# Nanobody design against CRISPR-associated protein Cas2

The target is CRISPR-associated protein Cas2 from Roseobacteraceae: MALFSITYDLVAEKDYDRLTDRLKELDTVKVQLSHWLLSADNSTIEVKDHLAGYIDEDDKLMVIEFSKKPAFTKAFQGTNNWLSRFF

The starting nanobody, numbered sequentially along its chain, is: QVQLQESGGGLVQAGDSLRLSCTTSGSISSIKAMGWFRQAPGEEREFGASIISNGFKEYADSVKGRFTISRDNAKNTVYLQMNSLKAEDTAVYYCAAGNSNEVRAVEAYDYWGQGTQVTVSS

In silico complex, binder last:
């Protein structure tokens, strides 16, 4: 099991629902407007390839694996609770 | 047009490990997802694990951390490694193949194997 930081820039409003609906189905938390954290038993490339199927070719997606507790000033409600399951 | 053959089931003790195999043949180029489902007596088939063509894997909460799905594309075979088996894992295990990203739903799978019995005694 690994933890991932997922960030995106979406050009079309339609991609918004496809990607975010899929992220809600996975073990995730939304931490900023276009930034989610994910727990999955997959590689960084597997996560990126999977999520790339939910966006268009002109959209941007980045997936970063992390192992240390992230630090932040503010995040959406639920972030600390989600992180406490792993740290 | 797609044939699935499970193997590896059996009777084991709680805490044991078991590895299931599922070999595919036929018109397999259109298959996007492979999955393992299980059915206990009197229950509906329930999702266990899945792997899609790009390698992304999903697991039911009840097996996450104990079961591992993997694929050997050279052998057209998908494996389910089941560790730390519990009595509640007793079921017929079915391999399934489909062309849908809704990998947790039985309806997403067009092809099914005959099933292999896994029995875990306490």
């Amino acid at each position: 099991m690994a933890l991932f930081s997922i960030t995106y820039d979406l050009v079309a409003e339609k991609d918004y629902d496809r990607l975010t609906d899929r992220l809600k189905e996975l073990d995730t938390v939304k931490v900023q407007l276009s930034h989610w954290l994910l727990s999955a038993d997959n590689s960084t490339i597997e996560v990126k390839d999977h999520l790339a199927g939910y966006i268009d070719e002109d959209d941007k997606l980045m997936v970063i694996e992390f192992s240390k507790k992230p630090a932040f000033t503010k995040a959406f409600q639920g972030t600390n609770n989600w992180l406490s399951r792993f740290f | 047009q797609v044939q699935l053959q499970e193997s590896g089931g059996g009777l084991v003790q709680a805490g044991d490990s078991l590895r299931l195999s599922c070999t595919t043949s036929g018109s397999i180029s259109s298959i996007k997802a492979m999955g393992w489902f299980r059915q206990a007596p009197g229950e509906e088939r329930e999702f266990g694990a899945s792997i899609i063509s790009n390698g992304f894997k999903e697991y039911a909460d009840s097996v996450k951390g104990r079961f591992t799905i993997s694929r050997d594309n050279a052998k057209n075979t998908v494996y389910l490694q089941m560790n730390s088996l519990k009595a509640e894992d007793t079921a017929v295990y079915y391999c399934a193949a489909g062309n849908s990203n809704e990998v947790r739903a039985v309806e997403a799978y067009d092809y099914w194997g005959q099933g292999t019995q896994v029995t875990v005694s306490s």

All structures and effects on binding described here are predicted by computation, and none has been measured.

## CDR2 and the target surface around Leu26 and His50

The first candidate puts arginine in place of Phe56 and tryptophan in place of Lys57 in the binder's CDR2 loop, and it is a poorer predicted binder than the start. Phe56 ordinarily rests against target Leu26, Asn42, Val47 and His50, while Lys57 forms a salt bridge with target Glu46 and a backbone hydrogen bond to Asn42. The mutant has no reliable pose, so the starting sequence remains the working design.

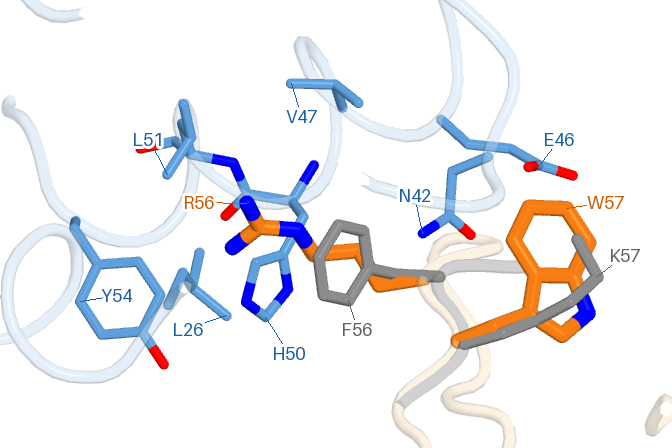
Arginine in place of Phe56 and tryptophan in place of Lys57, overlaid on the earlier pose near target Leu26, Glu46 and His50, with old side chains gray, new ones orange and target residues blue. Throughout, dashed lines are the polar contacts of just the one model drawn; the text counts only contacts that most of the models share.

Methionine in place of Phe56, alone, makes the nanobody less likely to bind, by the model. Methionine is hydrophobic but more flexible than the ring it replaces, and no dependable binding position emerges. In this sequence, the loop may rely on the ring's rigidity.

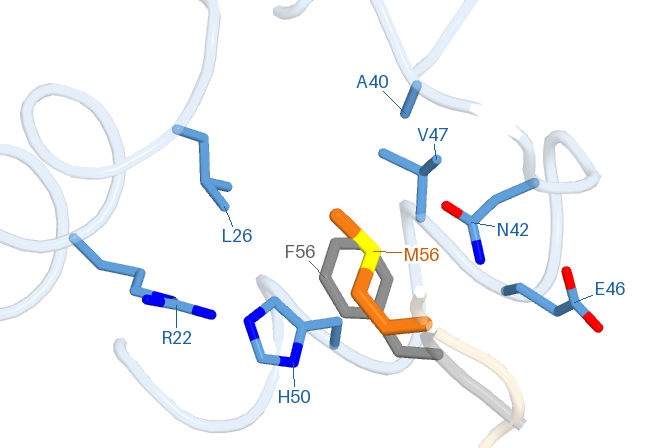
Methionine in place of Phe56, near target Leu26, Val47 and His50.

Phenylalanine in place of Asn54, methionine in place of Gly55 and arginine in place of Lys57 give a poorer predicted binder. In the working design, Asn54 lies against target Asp49, and Gly55 grazes target Asn42 and Glu46. Added bulk could crowd this stretch, but the new complex is too uncertain to show it.

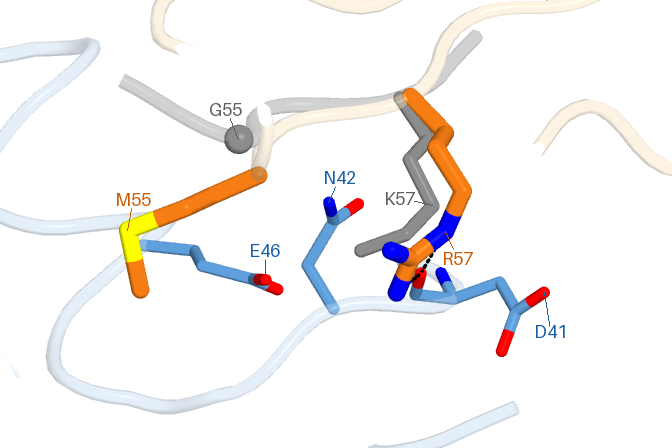
Arginine in place of Lys57 and methionine in place of Gly55, near target Asp41, Asn42 and Glu46.

With aspartate in place of Asn54 and threonine in place of Phe56, binding is less likely, by the model. No clear pose results. Small, polar threonine probably cannot cover target Leu26 and Val47 as phenylalanine does, although the two mutations are not separated here.

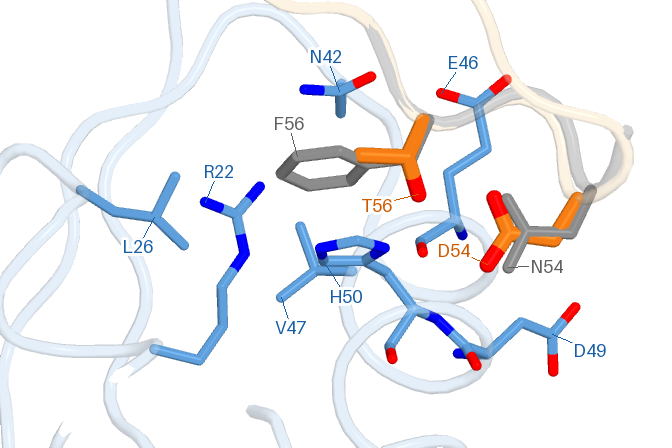
Threonine in place of Phe56 and aspartate in place of Asn54, overlaid on the earlier pose near target Leu26, Asp49 and His50.

Serine in place of both Ile52 and Phe56, with aspartate in place of Glu58, yields a poorer predicted binder that cannot be placed with confidence. All three side chains shrink. The serines remove hydrophobic surface near target His50, and aspartate may be too short to keep Glu58's salt bridge with target Arg22.

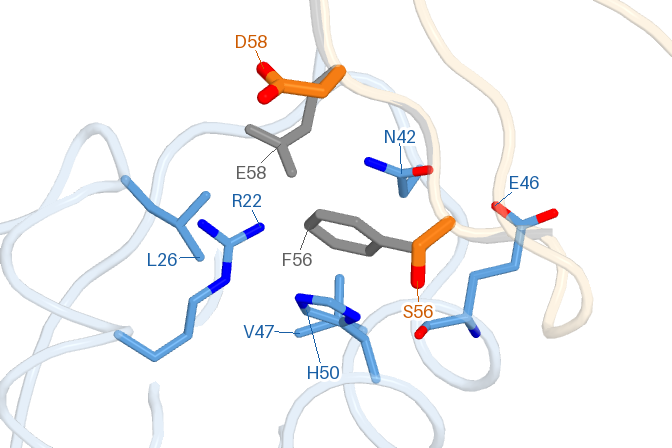
Serine in place of Phe56 and aspartate in place of Glu58, overlaid on the earlier pose near target Arg22, Leu26 and His50.

Aspartate in place of Asn54 and glutamine in place of Tyr59 make a better predicted binder, which becomes the working design. Binder residue 54 shifts its contact from target Asp49 to His50, against which it packs and hydrogen-bonds. A carboxylate is a good acceptor for a histidine ring's hydrogen. Gln59 only brushes target Met1 and Asp41, whereas tyrosine sat against Asp41. Binder Lys57 now packs against Asp41 and bonds to its backbone, and framework Lys64 gains packing with target Asp27. The His50 bond is a plausible cause, but neither mutation is tested alone.

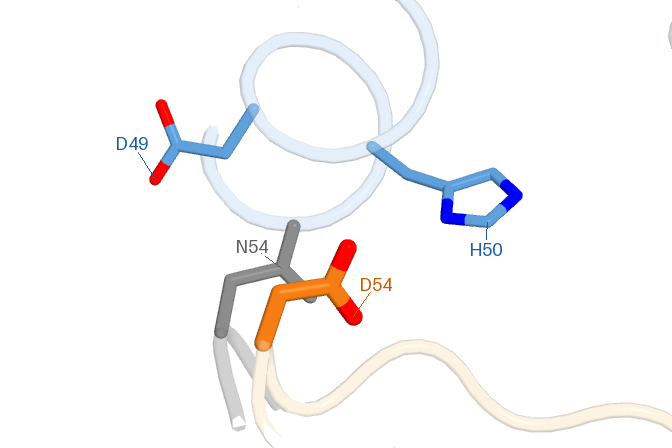
Aspartate in place of Asn54, near target Asp49 and His50.

Valine in place of Phe56 leaves this new working design far less likely to bind, by the model. The complex loses its defined arrangement. Hydrophobicity alone seems insufficient: short, branched valine probably cannot span the surface from target Leu26 to His50.

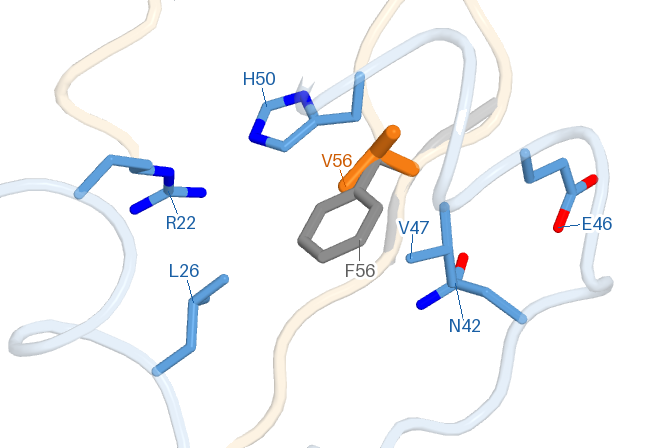
Valine in place of Phe56, overlaid on the earlier pose near target Leu26, Val47 and His50.

Threonine in place of Lys57 and lysine in place of Glu58 produce a far poorer predicted binder, with no trustworthy pose. The first mutation removes the charge paired with target Glu46, and the second puts a positive charge where the binder meets target Arg22. Lost charge complementarity is a reasonable inference.

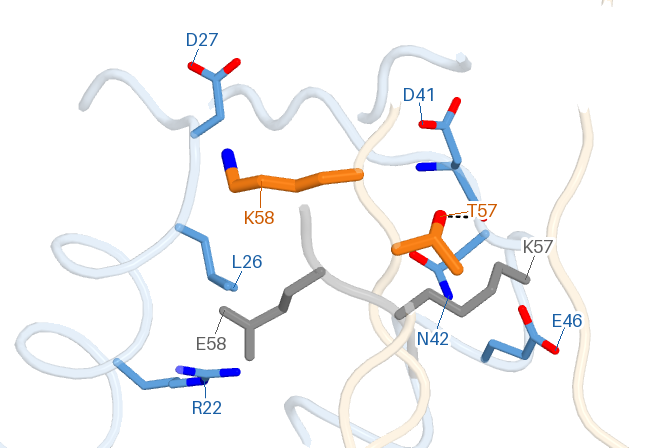
Threonine in place of Lys57 and lysine in place of Glu58, near target Arg22, Asp41 and Glu46.

Methionine in place of Phe56, now alongside Asp54 and Gln59, gives a better predicted binder and is carried forward. Met56 keeps the packing against target Leu26 and His50 but loses that with Asn42 and Val47. Binder Gly55 gains a backbone hydrogen bond to target Asn42, while Lys57 loses its salt bridge with Glu46. The same mutation was unfavorable in the starting sequence, so context matters. Perhaps a loop already held at His50 can use a flexible side chain to settle its backbone.

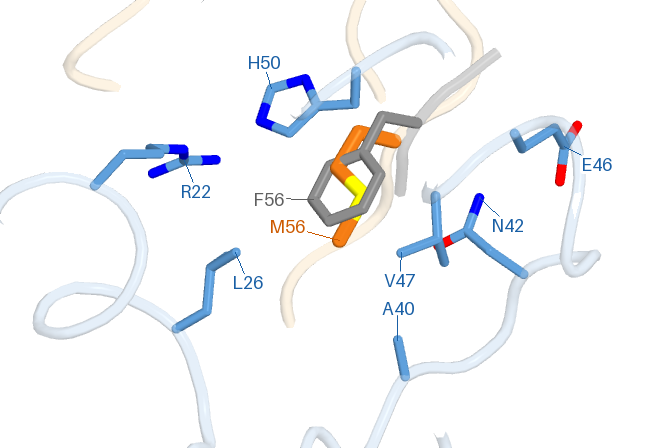
Methionine in place of Phe56, near target Leu26, Asn42 and His50.

A candidate with serine in place of Asp54, leucine in place of Met56 and tryptophan in place of Gln59 is much less likely to bind, by the model. It gives up the carboxylate bonded to target His50, adds branching beside Leu26 and brings bulk toward Asp41. Without a credible pose, any of these could be responsible.

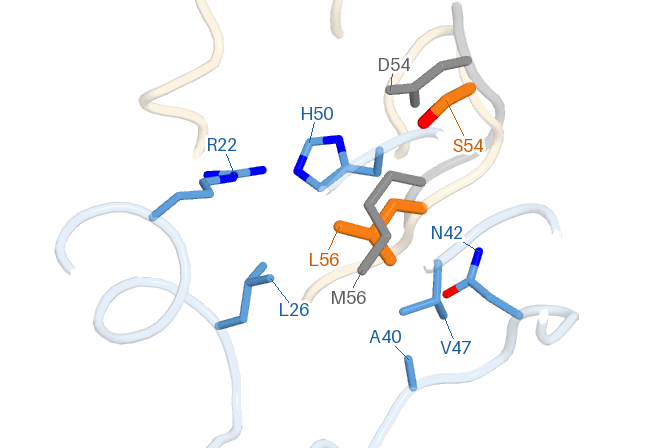
Leucine in place of Met56 and serine in place of Asp54, near target Leu26, Val47 and His50.

Threonine in place of Lys57 and glutamine in place of Glu58 make a far poorer predicted binder, whose position is unresolved. Neutral glutamine cannot form the salt bridge with target Arg22, and threonine lacks the long chain that lysine lays along target Asp41 and Asn42. Both candidates carrying Thr57 fare badly, though neither isolates it.

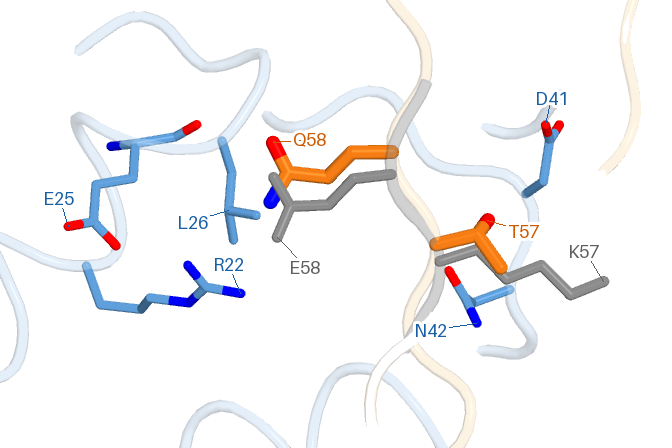
Glutamine in place of Glu58 and threonine in place of Lys57, near target Arg22, Asp41 and Asn42.

## CDR2 and CDR3 around target Arg22, Glu25 and Asp41

Tyrosine in place of Gln59, glutamate in place of Asn101 and aspartate in place of Ala108 make binding more likely, by the model, and all three enter the working design. The restored Tyr59 lies against target Met1 and Asp41 and hydrogen-bonds to Asp41, where glutamine made only glancing contact. In CDR3, residue 101 skims target Tyr54 before and after, and residue 108 has no consistent partner. Binder Lys57 loses its packing with target Asn42, and Lys64 loses a bond to the backbone of target Ser39. Tyrosine offers the most visible explanation, but the added negative charges may contribute.

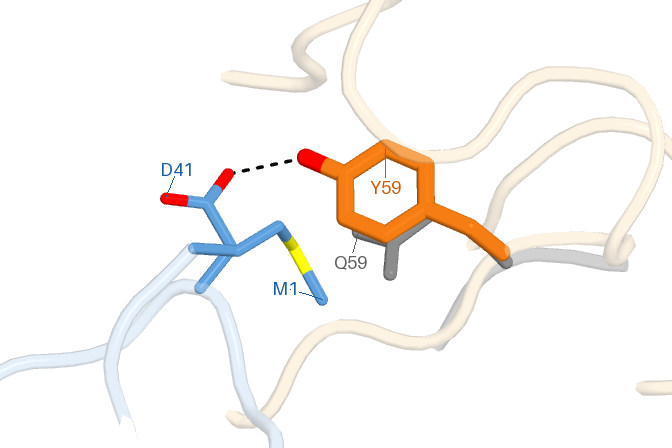
Tyrosine in place of Gln59, near target Met1 and Asp41.

Phenylalanine in place of Glu58 and lysine in place of Glu102 give a better predicted binder, and both are kept. Phe58 trades the salt bridge with target Arg22 for packing across Arg22, Glu25 and Leu26. Even charged residues have nonpolar stems on which a ring can rest. Lys102 only grazes Arg22, but the mutation removes a negative charge close to target Glu25. Binder Met56 also gains contact with target Asn42 and Val47, and Lys57 bonds to the Asp41 backbone again. Broader packing, reduced repulsion or both could explain the gain.

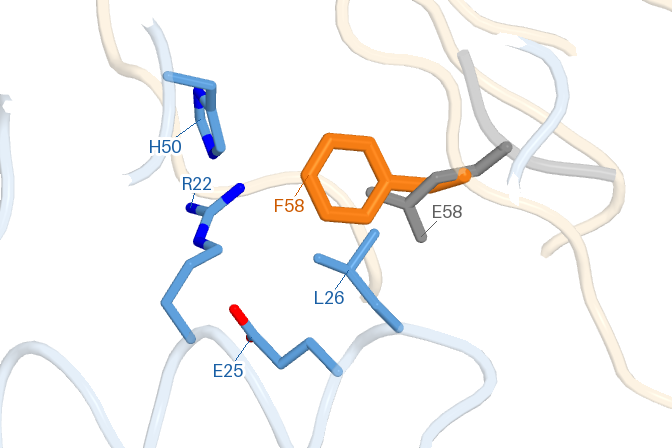
Phenylalanine in place of Glu58, near target Arg22, Glu25 and Leu26.

With tyrosine in place of both Gly55 and Arg104, the nanobody is far less likely to bind, by the model. In the working design, the Gly55 backbone bonds to target Asn42, while Arg104 lies against target Glu25 and bonds to its backbone. The candidate alters both sites and finds no convincing pose.

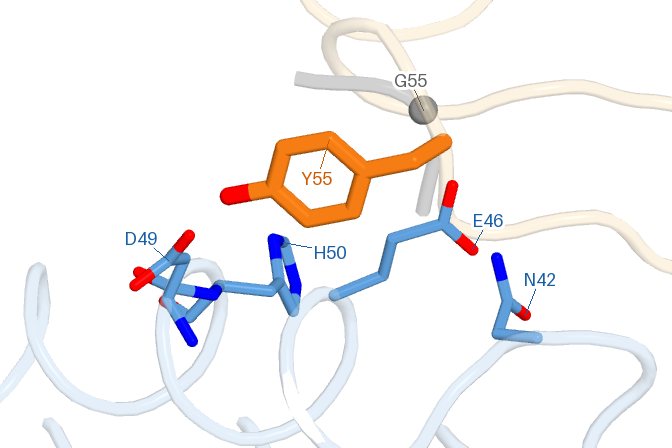
Tyrosine in place of Gly55, near target Asn42, Glu46, Asp49 and His50.

Valine in place of Ile52, methionine in place of Phe58 and lysine in place of Arg104 leave predicted binding about the same, and the working design stands. Val52 still meets target His50. Met58 keeps only the contact with target Leu26, and Lys104 retains the bond to the Glu25 backbone without arginine's packing. Elsewhere, binder Lys64 gains contact with target Met1, while Met56 loses Asn42 and Lys57 loses its bond to the Asp41 backbone. Preserving each side chain's chemical character may be why these losses are tolerated.

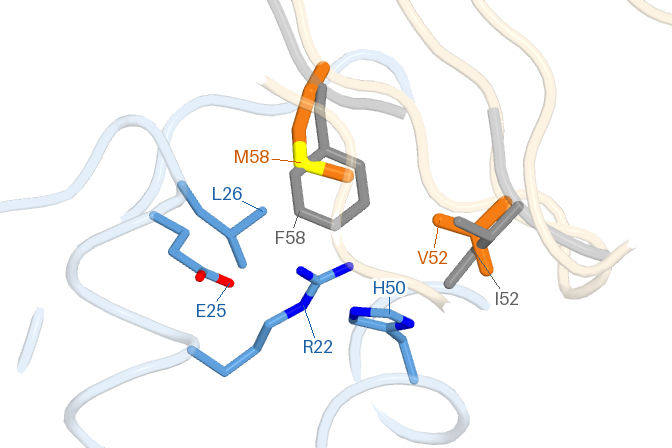
Methionine in place of Phe58 and valine in place of Ile52, near target Arg22, Glu25, Leu26 and His50.

## The binder's loop glycines and Arg104

Tyrosine in place of Gly55, by itself, makes a far poorer predicted binder with no well-defined pose. Glycine fits tight spaces and adopts backbone angles that other residues resist. Either property may underlie its bond to target Asn42.

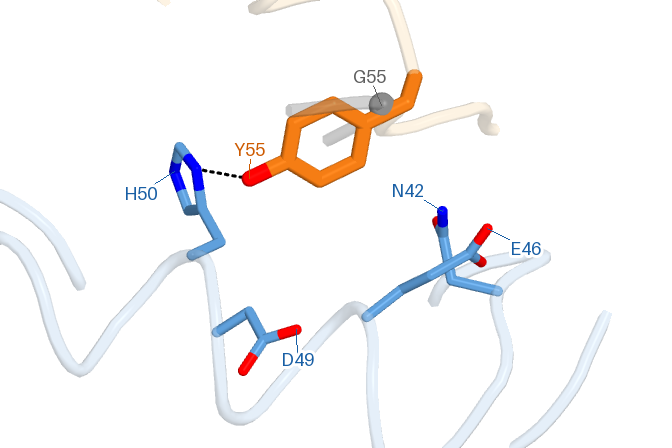
Tyrosine in place of Gly55, beside target Asn42 and Glu46.

Tyrosine in place of Arg104, also alone, makes binding much less likely, by the model. The ring scarcely reaches target Glu25, and the bond to that backbone disappears. Binder Lys57 and Tyr59 also lose their hydrogen bonds to target Asp41, so the disturbance extends to CDR2. Since lysine kept the Glu25 bond, this position seems to favor a long, flexible, positively charged donor.

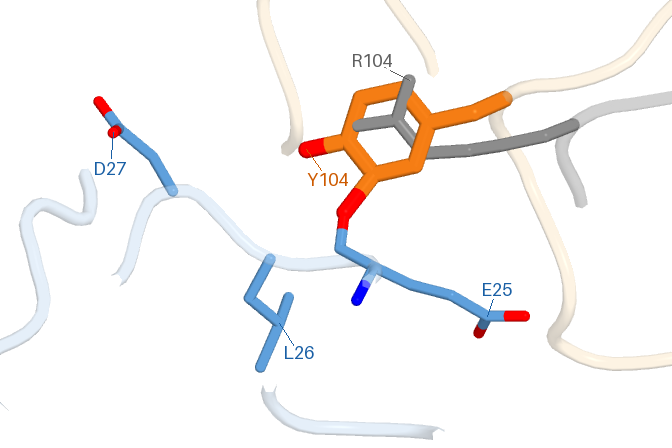
Tyrosine in place of Arg104, near target Glu25, Leu26 and Asp27.

Combining tyrosine in place of Gly55 with serine in place of Gly98 gives a far poorer predicted binder. Its placement is uncertain, and Tyr55, at the contact with target Asn42, is already enough to cause a large decline.

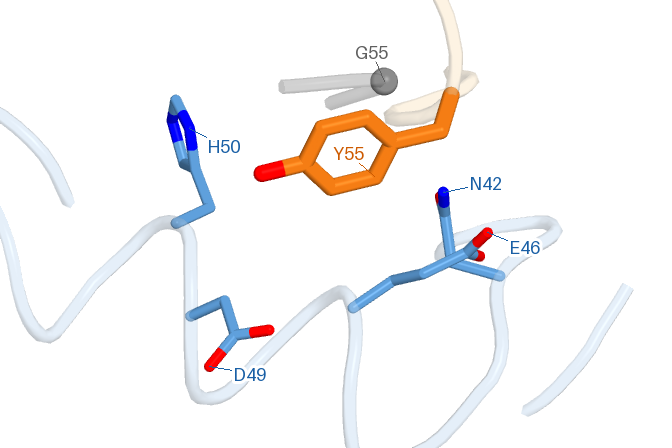
Tyrosine in place of Gly55, with target Asn42, Glu46, Asp49 and His50.

Serine in place of Gly98, on its own, leaves the nanobody far less likely to bind, by the model. Gly98 has no lasting contact with the target and the mutant has no reliable pose, so contacts do not explain the result. This glycine may help CDR3 take its shape.

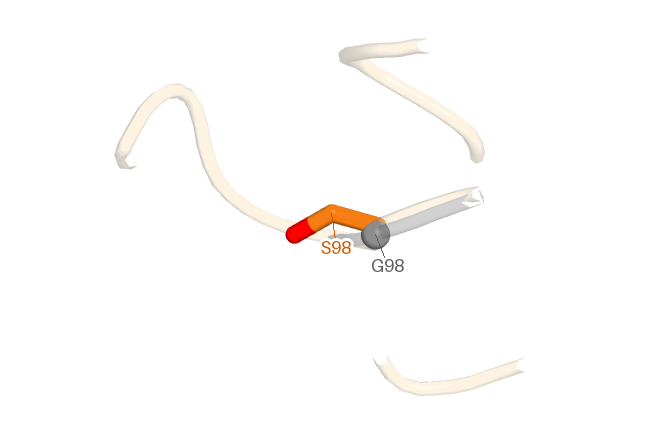
Serine in place of Gly98, overlaid on the earlier pose, with no target residue close enough to draw.

## The whole interface

The best design is the one that introduced Phe58 and Lys102: QVQLQESGGGLVQAGDSLRLSCTTSGSISSIKAMGWFRQAPGEEREFGASIISDGMKFYADSVKGRFTISRDNAKNTVYLQMNSLKAEDTAVYYCAAGNSEKVRAVEDYDYWGQGTQVTVSS

It differs from the start at Asp54, Met56, Phe58, Glu101, Lys102 and Asp108. It is a far better predicted binder than the starting nanobody, and its interface is modelled with moderate confidence.

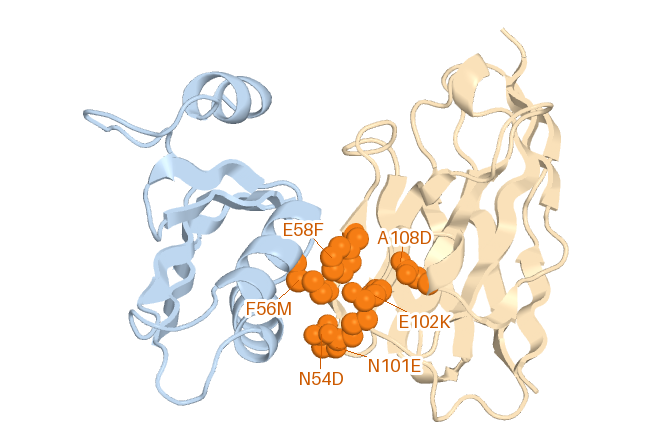
The final complex, with the target pale blue, the binder pale orange and side chains that differ from the start as orange spheres.

The predictions favor an interface carried mainly by CDR2. Binder positions 56 and 58 suit hydrophobic side chains with reach: methionine over target Leu26, Asn42, Val47 and His50, and phenylalanine over Arg22, Glu25 and Leu26. Around them, aliphatic Ile52 and hydrogen-bonding Asp54 meet target His50, the backbones of Gly55 and Lys57 bond to target Asn42, and Lys57 and Tyr59 engage target Asp41 through a salt bridge and hydrogen bonds.

Outside CDR2, the model favors a long positive side chain at binder position 104 for the backbone of target Glu25. In the final complex, binder Glu101 hydrogen-bonds to target Arg22 and Tyr54, and framework Lys64 pairs with target Asp27, although it also lies near the like charge of Arg85.

The predictions argue against short side chains at binder position 56, tyrosine at 55 or 104, and serine at 98. More tentatively, because these changed only in combination, they favor keeping lysine at 57 and avoiding a negative charge at 102, beside target Glu25.